Mutating a minibinder against endoribonuclease YbeY

The surface this binder covers on YbeY, an endoribonuclease from a Gammaproteobacteria bacterium, runs from a helical patch across several strands and their neighboring loops. It mixes aromatic and aliphatic side chains with charged ones. An 89-residue minibinder meets it with its second and third helices. All structures and binding outcomes here are computer predictions, not measurements.

Target: MIKSYLINNVKNEYIPDNALFNEWLSSIEHSEDAEITIKIVTPNEMKNLNILYRDKDKISDTLAFPFDNLLIDKKIMLGDIAMCANKINLDSITFKKEKSDRWAHLLVHSTLHLLGYTHDNKIDQEYMEKKEIDILKKFNIFNPYEI

Starting binder: NRRRRRRRRIRRLMDELEDLIEEAEASEKRGSKRTRQLLIHLNFLYSTLSSMYDDIDDDDDDDDDEDEDRYLEITEKQIKELRKQVRKL

The two are predicted to dock like this:
């Protein structure tokens, strides 16, 4: 089972609590106990991470940092996910989606990346998207790839 | 006191990350995709610890100490693994 540790110093934004993150993560099949760390970041924090080392001046909604083979107390540490709440919430308005639904999608998407799924080609992309759709359906969240 | 010890532990980890960032930035492979991803990860950890360092004075002697200690242990082990990766550059 995958569980999250949440680090959040961001105020005045919608942010799911750790119990809701854990509920969504519980639907992702994993043979061993695992943990992820979720850090809620400001737009400035996210922009600085992207500018400093990617030579781009844009704000991503998420970044995922997989960690290889780290085992602590018989749990696999999958990695870290940075989530920019302001960007996520603004995009939900732009795409006319419920905020909670978009958070769920981005968390599931980022966690599948930590598990090694990719979208580097069309076949891998379609496979990963199908898994996301099936997982989100369990929470009555409409297919995020259809509009 | 406990607050002071936690502050020193976080500062030590931040110092280790600064050294690794400098080493990776000085590498001949600095422009490679792998080195850029390492630098983003190192800076993400630094930013996270910096946030925790700044928050220590907010009367956080509550029931979160065990969770913070767990995160610091995880981060320490991540830093050791990232050090190995930086040394291979």
């Amino acid at each position: 089972m995958i569980k999250s540790y949440l680090i959040n110093n961001v105020k005045n934004e919608y942010i799911p609590d750790n119990a809701l993150f854990n509920e969504w993560l519980s639907s992702i099949e994993h043979s061993e106990d695992a943990e992820i760390t979720i850090k809620i970041v400001t737009p400035n924090e996210m922009k600085n991470l992207n500018i400093l080392y990617r030579d781009k001046d844009k704000i991503s909604d998420t970044l995922a940092f997989p960690f290889d083979n780290l085992l602590i107390d018989k749990k696999i540490m999958l990695g870290d996910i940075a989530m920019c709440a302001n960007k996520i919430n603004l995009d939900s308005i732009t795409f006319k989606k419920e905020k909670s639904d978009r958070w769920a999608h981005l968390l599931v998407h980022s966690t599948l990346h930590l598990l090694g799924y990719t979208h580097d080609n069309k076949i891998d992309q379609e496979y990963m998207e199908k898994k996301e759709i099936d997982i989100l359906k369990k929470f009555n969240i409409f297919n995020p790839y259809e509009i | 006191n406990r607050r002071r010890r936690r502050r020193r532990r976080i500062r030590r980890l931040m110092d280790e990350l600064e050294d690794l960032i400098e080493e990776a930035e000085a590498s001949e492979k600095r422009g490679s995709k792998r080195t850029r991803q390492l630098l983003i990860h190192l800076n993400f950890l630094y930013s996270t610890l910096s946030s925790m360092y700044d928050d220590i004075d907010d009367d956080d002697d509550d029931d979160d100490d065990e969770d913070e200690d767990r995160y610091l242990e995880i981060t320490e082990k991540q830093i050791k693994e990232l050090r190995k990766q930086v040394r291979k550059l």

Every mutation is in the binder. Each mutant is made from and compared with the current lead, the best design so far.

Problem: Binder Glu25, in helix 1, has no steady target contact, and Glu68, in helix 3, grazes target Tyr5. For predicted binding, is E25V+E68H an upgrade or a downgrade?

Solution: A downgrade. The new residues engage no more than the old. Elsewhere, contacts rearrange, and binder Asp55 loses its hydrogen bond to target Asn9, but no clear cause emerges.

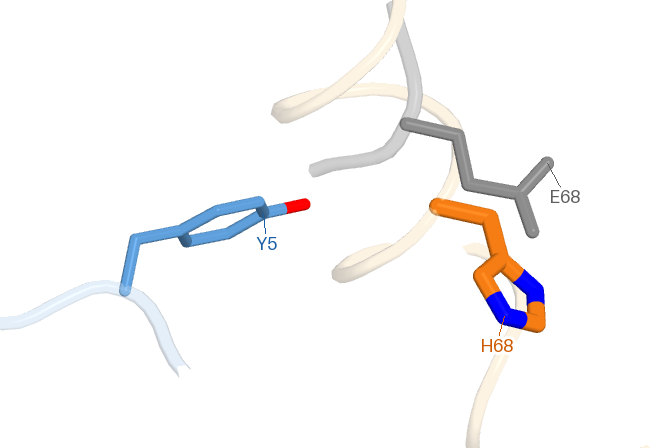
E68H beside target Tyr5, with the old side chain gray, the new one orange and target residues blue. Throughout, dashed lines are the polar contacts of just the one model drawn; only those that persist from model to model count as bonds in the text.

Problem: Binder Arg12, in helix 1, makes no lasting contact, while Ile40, in helix 2, rests on target Tyr53 and Phe65. Sort R12Q+I40A by prediction: stronger binder, weaker binder, or no change.

Solution: Stronger binder, and the new lead. Gln12 stays off the interface. Ala40 keeps both aromatic partners and adds target Leu52, while binder His41 gains a hydrogen bond to target Asp80. A smaller side chain may let the helix settle closer, though neither mutation is tested alone.

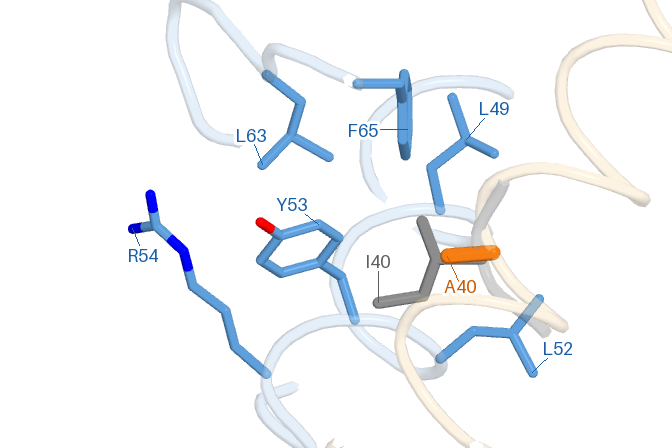
I40A among target Leu52, Tyr53 and Phe65.

Problem: Binder Ala40 now lies against target Leu52, Tyr53 and Phe65. What does A40M do to the modelled strength of the complex?

Solution: Weakens it. Methionine trades target Leu52 for Leu49, Arg54 and Leu63, but binder His41 loses its bond to target Asp80. The longer side chain probably disturbs the helix's seating.

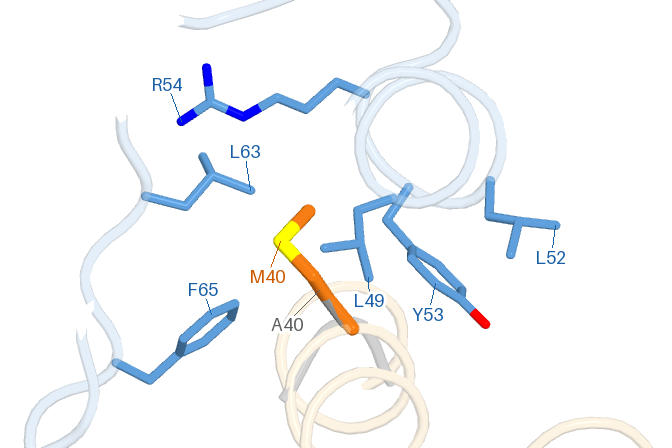
A40M with target Leu49, Tyr53, Arg54, Leu63 and Phe65.

Problem: Binder Ala40 occupies that same patch, and Arg70, in helix 3, forms salt bridges with target Glu35 and Asp73, near the like-charged Lys75. Might A40Y+R70S make a weaker binder in the prediction?

Solution: Yes, far weaker. The binder shifts position, Tyr40 lacks the contact with target Leu52, and Ser70 holds nothing steadily. Crowding and lost charge pairing could both contribute.

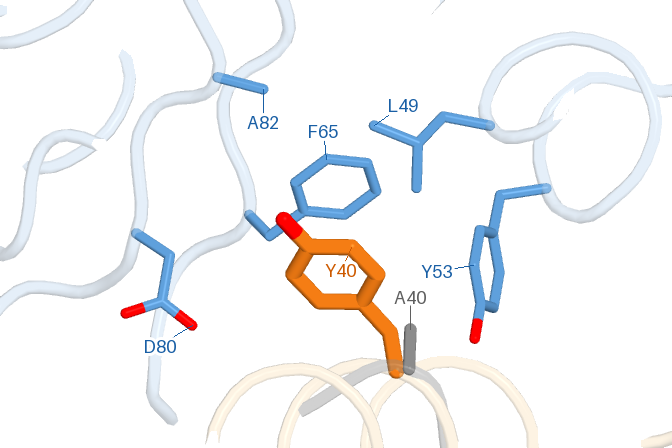
A40Y near target Tyr53 and Phe65, with the old binder laid onto the new pose.

Problem: Binder Gln37, in helix 2, leans on target Tyr53, and Gln78, in helix 3, on target Phe67. Is Q37Y+Q78R a predicted upgrade over the current lead?

Solution: No, a sideways move, so the lead stays. Tyr37 adds target Phe65, and Arg78 adds a hydrogen bond to the backbone of target Pro66. Extra contacts need not improve the outcome.

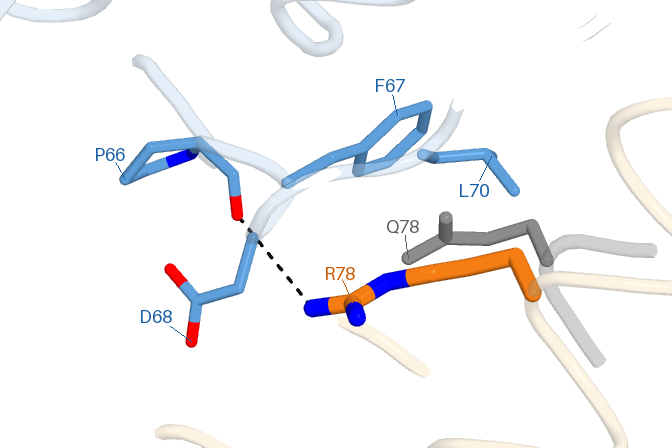
Q78R beside target Pro66 and Phe67.

Problem: Binder Gln78 still rests on target Phe67. Any computed binding benefit from Q78V?

Solution: No benefit, no harm. Valine meets the same ring, suggesting that this contact does not need a polar side chain.

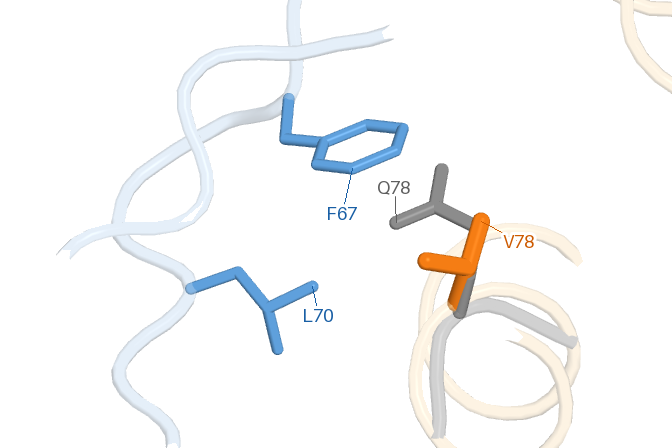
Q78V near target Phe67 and Leu70.

Problem: Binder Arg70 pairs with target Glu35 and Asp73, and Gln78 touches target Phe67. Is R70N+Q78I an upgrade or a downgrade for predicted binding?

Solution: A downgrade. Ile78 adds target Leu70 and Ile72, but Asn70 has no stable partner, and helix 2 loses hydrogen bonds to target Asp80 and Glu45. Since the similar valine is tolerated at 78, the missing salt bridges are the likelier cause.

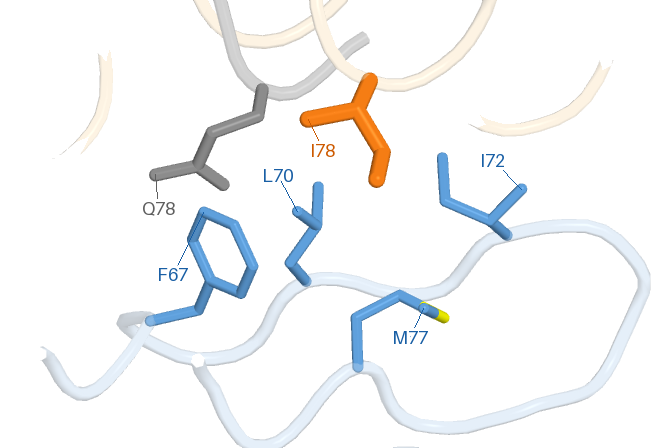
Q78I among target Phe67, Leu70 and Ile72.

Problem: Binder Tyr71, in helix 3, covers target Tyr5, Ile7 and Thr37 on the strands. Where does the prediction put Y71W: stronger binder, weaker binder, or no change?

Solution: No change. Tryptophan covers the same residues, so this site apparently accepts either aromatic ring.

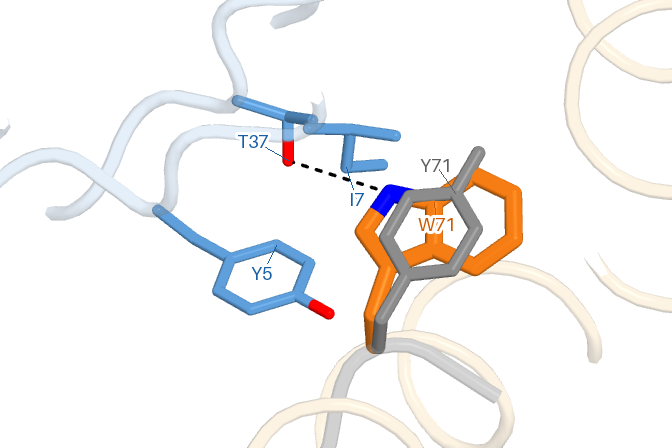
Y71W against target Tyr5, Ile7 and Thr37.

Problem: Binder Ala40 nestles against target Leu52, Tyr53 and Phe65. What does A40F do to the complex's predicted strength?

Solution: Weakens it greatly. Phe40 loses target Leu52, and binder Gln37, His41 and Phe44 lose contacts with target Tyr53, Asp80 and Leu49, respectively. This single mutation suggests that a bulky ring here props the helix away.

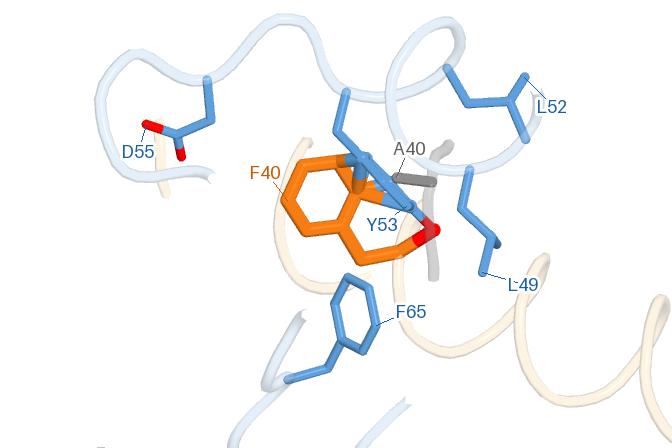
A40F near target Leu52, Tyr53 and Phe65.

Problem: In helix 2, binder Arg36 lies against target Asp55, and Ser51 brushes target Asn9, Lys39 and Glu45. Would you expect R36Y+S51L to weaken modelled binding?

Solution: Yes, it is weaker. Tyr36 contacts target Leu52 and hydrogen-bonds to target Arg54, while Leu51 meets only target Asn9. Losing a positive charge near an aspartate, or placing leucine in polar surroundings, might be responsible.

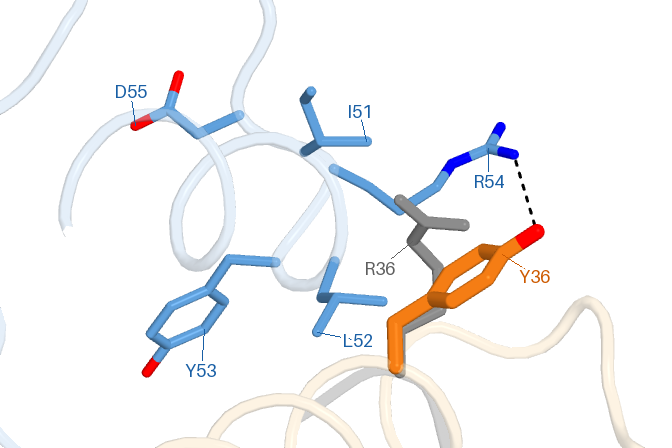
R36Y with target Leu52, Arg54 and Asp55.

Problem: Binder Arg36 contacts target Asp55, and Thr48, also in helix 2, sits on target Ile7 and Lys39. Is R36K+T48S a predicted upgrade over the current lead?

Solution: Yes, and both mutations are carried forward. Lys36 only skims target Leu52 and Tyr53, and Ser48 keeps target Lys39. Binder Met52 now reaches target Ile7, while binder Arg70 and Ile74 replace Tyr71 on target Tyr5. Removing threonine's methyl group may allow this repacking, but the credit cannot be divided.

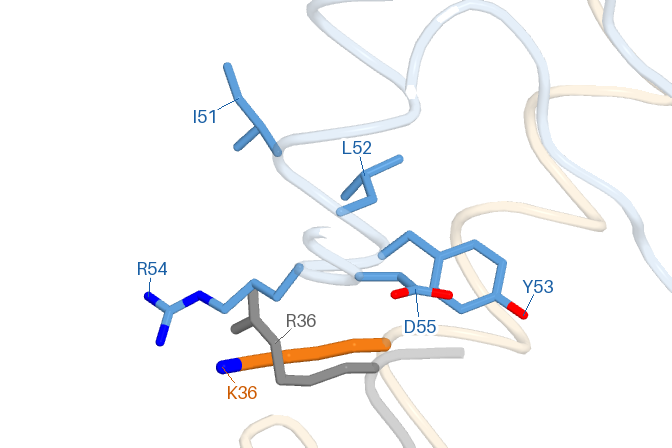
R36K near target Leu52, Tyr53 and Asp55.

Problem: Binder Lys36 makes glancing contact with target Leu52 and Tyr53. Any predicted benefit from K36E?

Solution: Neither benefit nor harm. Glu36 grazes target Leu52, and binder Ser48 slips off target Lys39. Tolerance of a charge reversal suggests that charge matters little at 36.

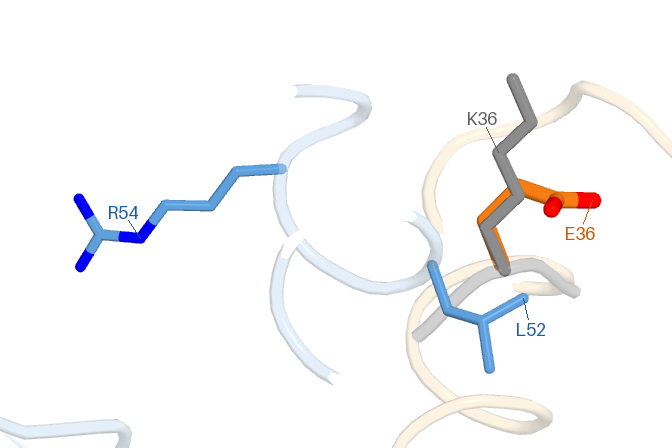
K36E beside target Leu52 and Arg54.

Problem: Binder Lys36 sits at the interface's edge, whereas Ile74, in helix 3, presses on target Tyr5, Thr37, Ile72 and Met77. Does K36E+I74N upgrade or downgrade computed binding?

Solution: A large downgrade. Glu36 meets target Arg54, and Asn74 retains only target Ile72 and Met77. Binder Gln78 and Glu81 also lose target Asp80 and Phe67, respectively. K36E alone is neutral, which points to I74N, probably because a polar amide suits this largely hydrophobic patch poorly.

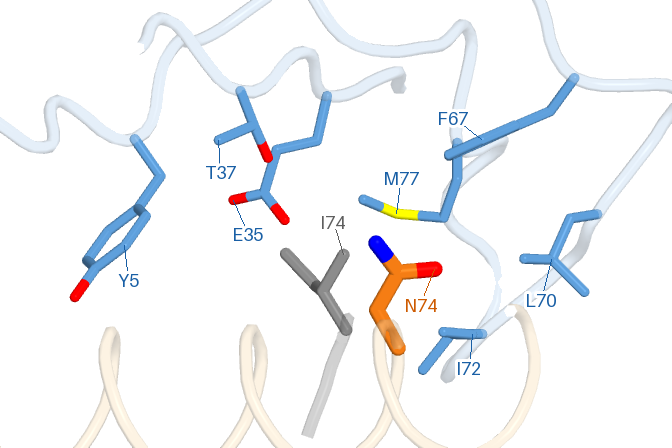
I74N among target Tyr5, Thr37, Ile72 and Met77.

Problem: In helix 2, binder Ser47 hydrogen-bonds to target Glu45, and Met52 touches target Ile7. Sort S47D+M52W by predicted binding: stronger, weaker, or no change.

Solution: No change. Asp47 gives up the hydrogen bond and hardly meets the like-charged glutamate, while Trp52 keeps target Ile7. Both sites may be forgiving, or the effects may cancel.

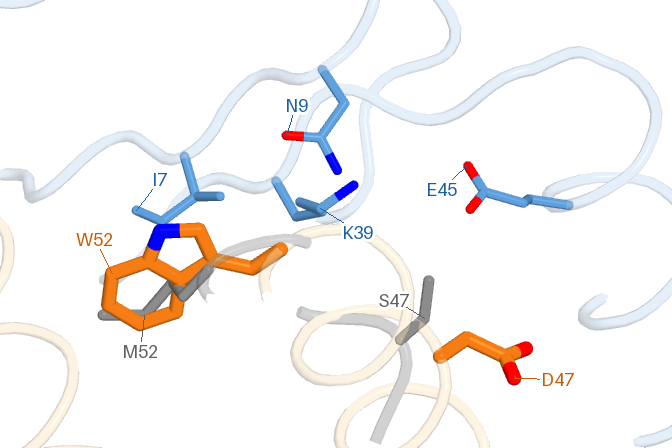
S47D+M52W near target Glu45 and Ile7.

Problem: Binder Gln37 touches target Tyr53, and Phe44, in helix 2, fills a pocket lined by target Lys39, Leu49, Phe65, Asp80, Ile81 and Ala82. What does Q37L+F44Y do to modelled binding strength?

Solution: Nothing notable. Leu37 adds target Phe65, and Tyr44 adds hydrogen bonds to the backbone of target Lys39 and Ile81, while binder Ala40 loses target Leu52. The new bonds may merely repay the cost of taking a hydroxyl out of water.

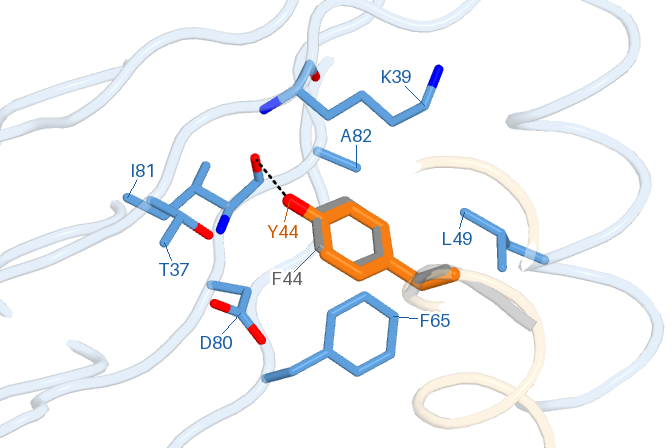
F44Y among target Lys39, Leu49, Phe65 and Ile81.

Problem: Binder Glu81, in helix 3, lies across target Phe67 and Leu70. Could you say whether E81L is predicted to make a weaker binder?

Solution: Yes, much weaker. Leu81 keeps only target Leu70. Farther off, binder Met52 leaves target Ile7, and binder Tyr71 replaces Arg70 and Ile74 on target Tyr5. Leucine would seem to suit these hydrophobic neighbors, and the contacts do not explain why its effect spreads so far.

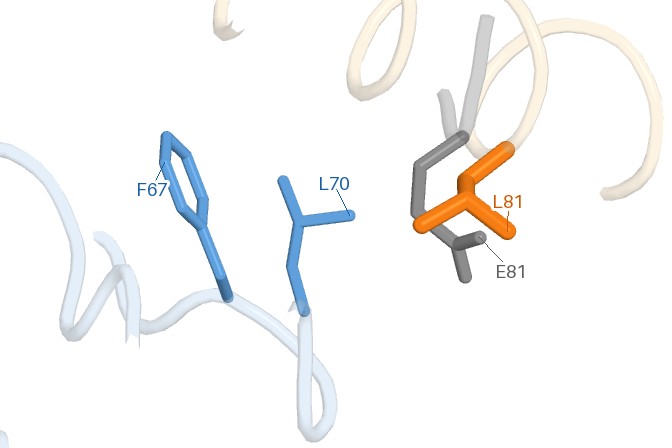
E81L beside target Phe67 and Leu70.

Problem: Binder Phe44 occupies the pocket around target Leu49 and Phe65, reaching target Asp80 and Ile81. Is F44L a predicted upgrade over the current lead?

Solution: Yes, and it becomes the lead. Leucine keeps target Lys39, Leu49, Phe65 and Ala82 but lets go of Asp80 and Ile81. A smaller hydrophobic side chain may fit more comfortably than either aromatic ring.

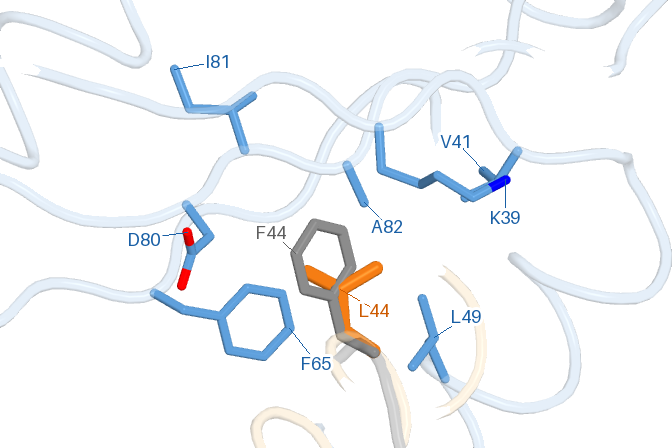
F44L among target Lys39, Leu49, Phe65 and Ala82.

Problem: Binder Asp15, in helix 1, has no regular target partner, and Gln37 rests on target Tyr53. Any expected binding benefit from D15I+Q37M?

Solution: No benefit, no harm. Ile15 remains uninvolved and Met37 keeps the same partner, consistent with position 37 accepting varied side chains.

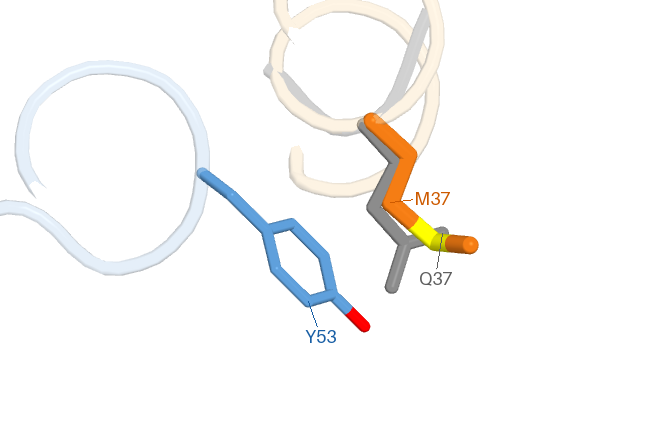
Q37M beside target Tyr53.

Problem: Binder Ser51 now hydrogen-bonds to target Asn9 and Lys39, with a backbone bond to Asn9 as well. For predicted binding, is S51A an upgrade or a downgrade?

Solution: Neither, so the serine stays. Ala51 only brushes target Ile7, Asn9 and Lys39. The lost bonds apparently contribute little, perhaps because water can replace them.

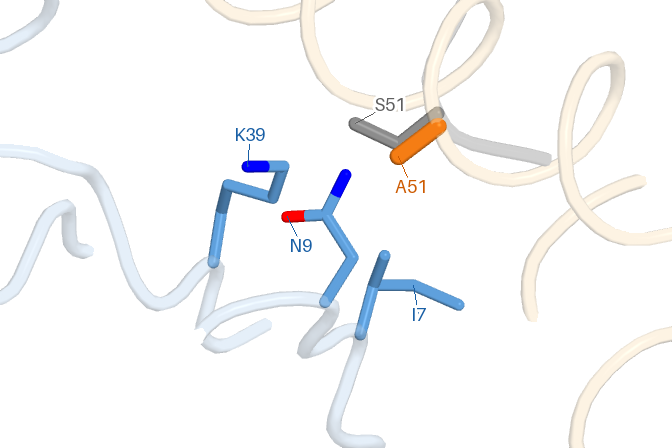
S51A near target Ile7, Asn9 and Lys39.

The best design carries R12Q+R36K+I40A+F44L+T48S. It is predicted to bind far better than the start, with a confidently modelled interface.

Final binder: NRRRRRRRRIRQLMDELEDLIEEAEASEKRGSKRTKQLLAHLNLLYSSLSSMYDDIDDDDDDDDDEDEDRYLEITEKQIKELRKQVRKL

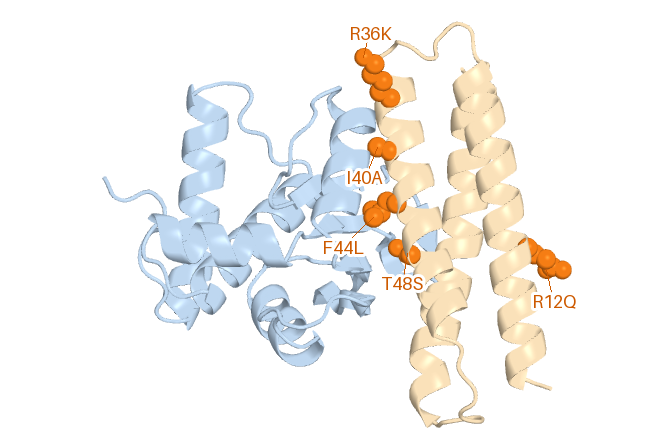
The final complex, with the target pale blue, the binder pale orange and side chains that differ from the start as orange spheres.

On helix 2, the predictions favor compact side chains. Binder position 40 does best as alanine against target Leu52, Tyr53 and Phe65, and position 44 as leucine against target Leu49, Phe65 and Ala82. Between them, binder His41 touches target Phe65 and Phe67 and hydrogen-bonds to target Asp80. Serine at 48 also appears favorable, though it arrives with R36K.

On helix 3, they favor an aromatic residue at binder position 71 over target Ile7 and Thr37, hydrophobic Ile74 against target Tyr5 and Ile72, and Glu81 across target Phe67 and Leu70. Binder Arg70, paired with target Glu35 and Asp73, also looks worth keeping, although it is never changed alone. Binder positions 37 and 78 accept varied side chains, 36 accepts either charge, and 51 takes serine or alanine.

The predictions argue against bulk at binder position 40, asparagine at 74, leucine at 81 and probably short neutral residues at 70. Overall, they favor a snug fit of both helices over simply adding contacts or hydrogen bonds.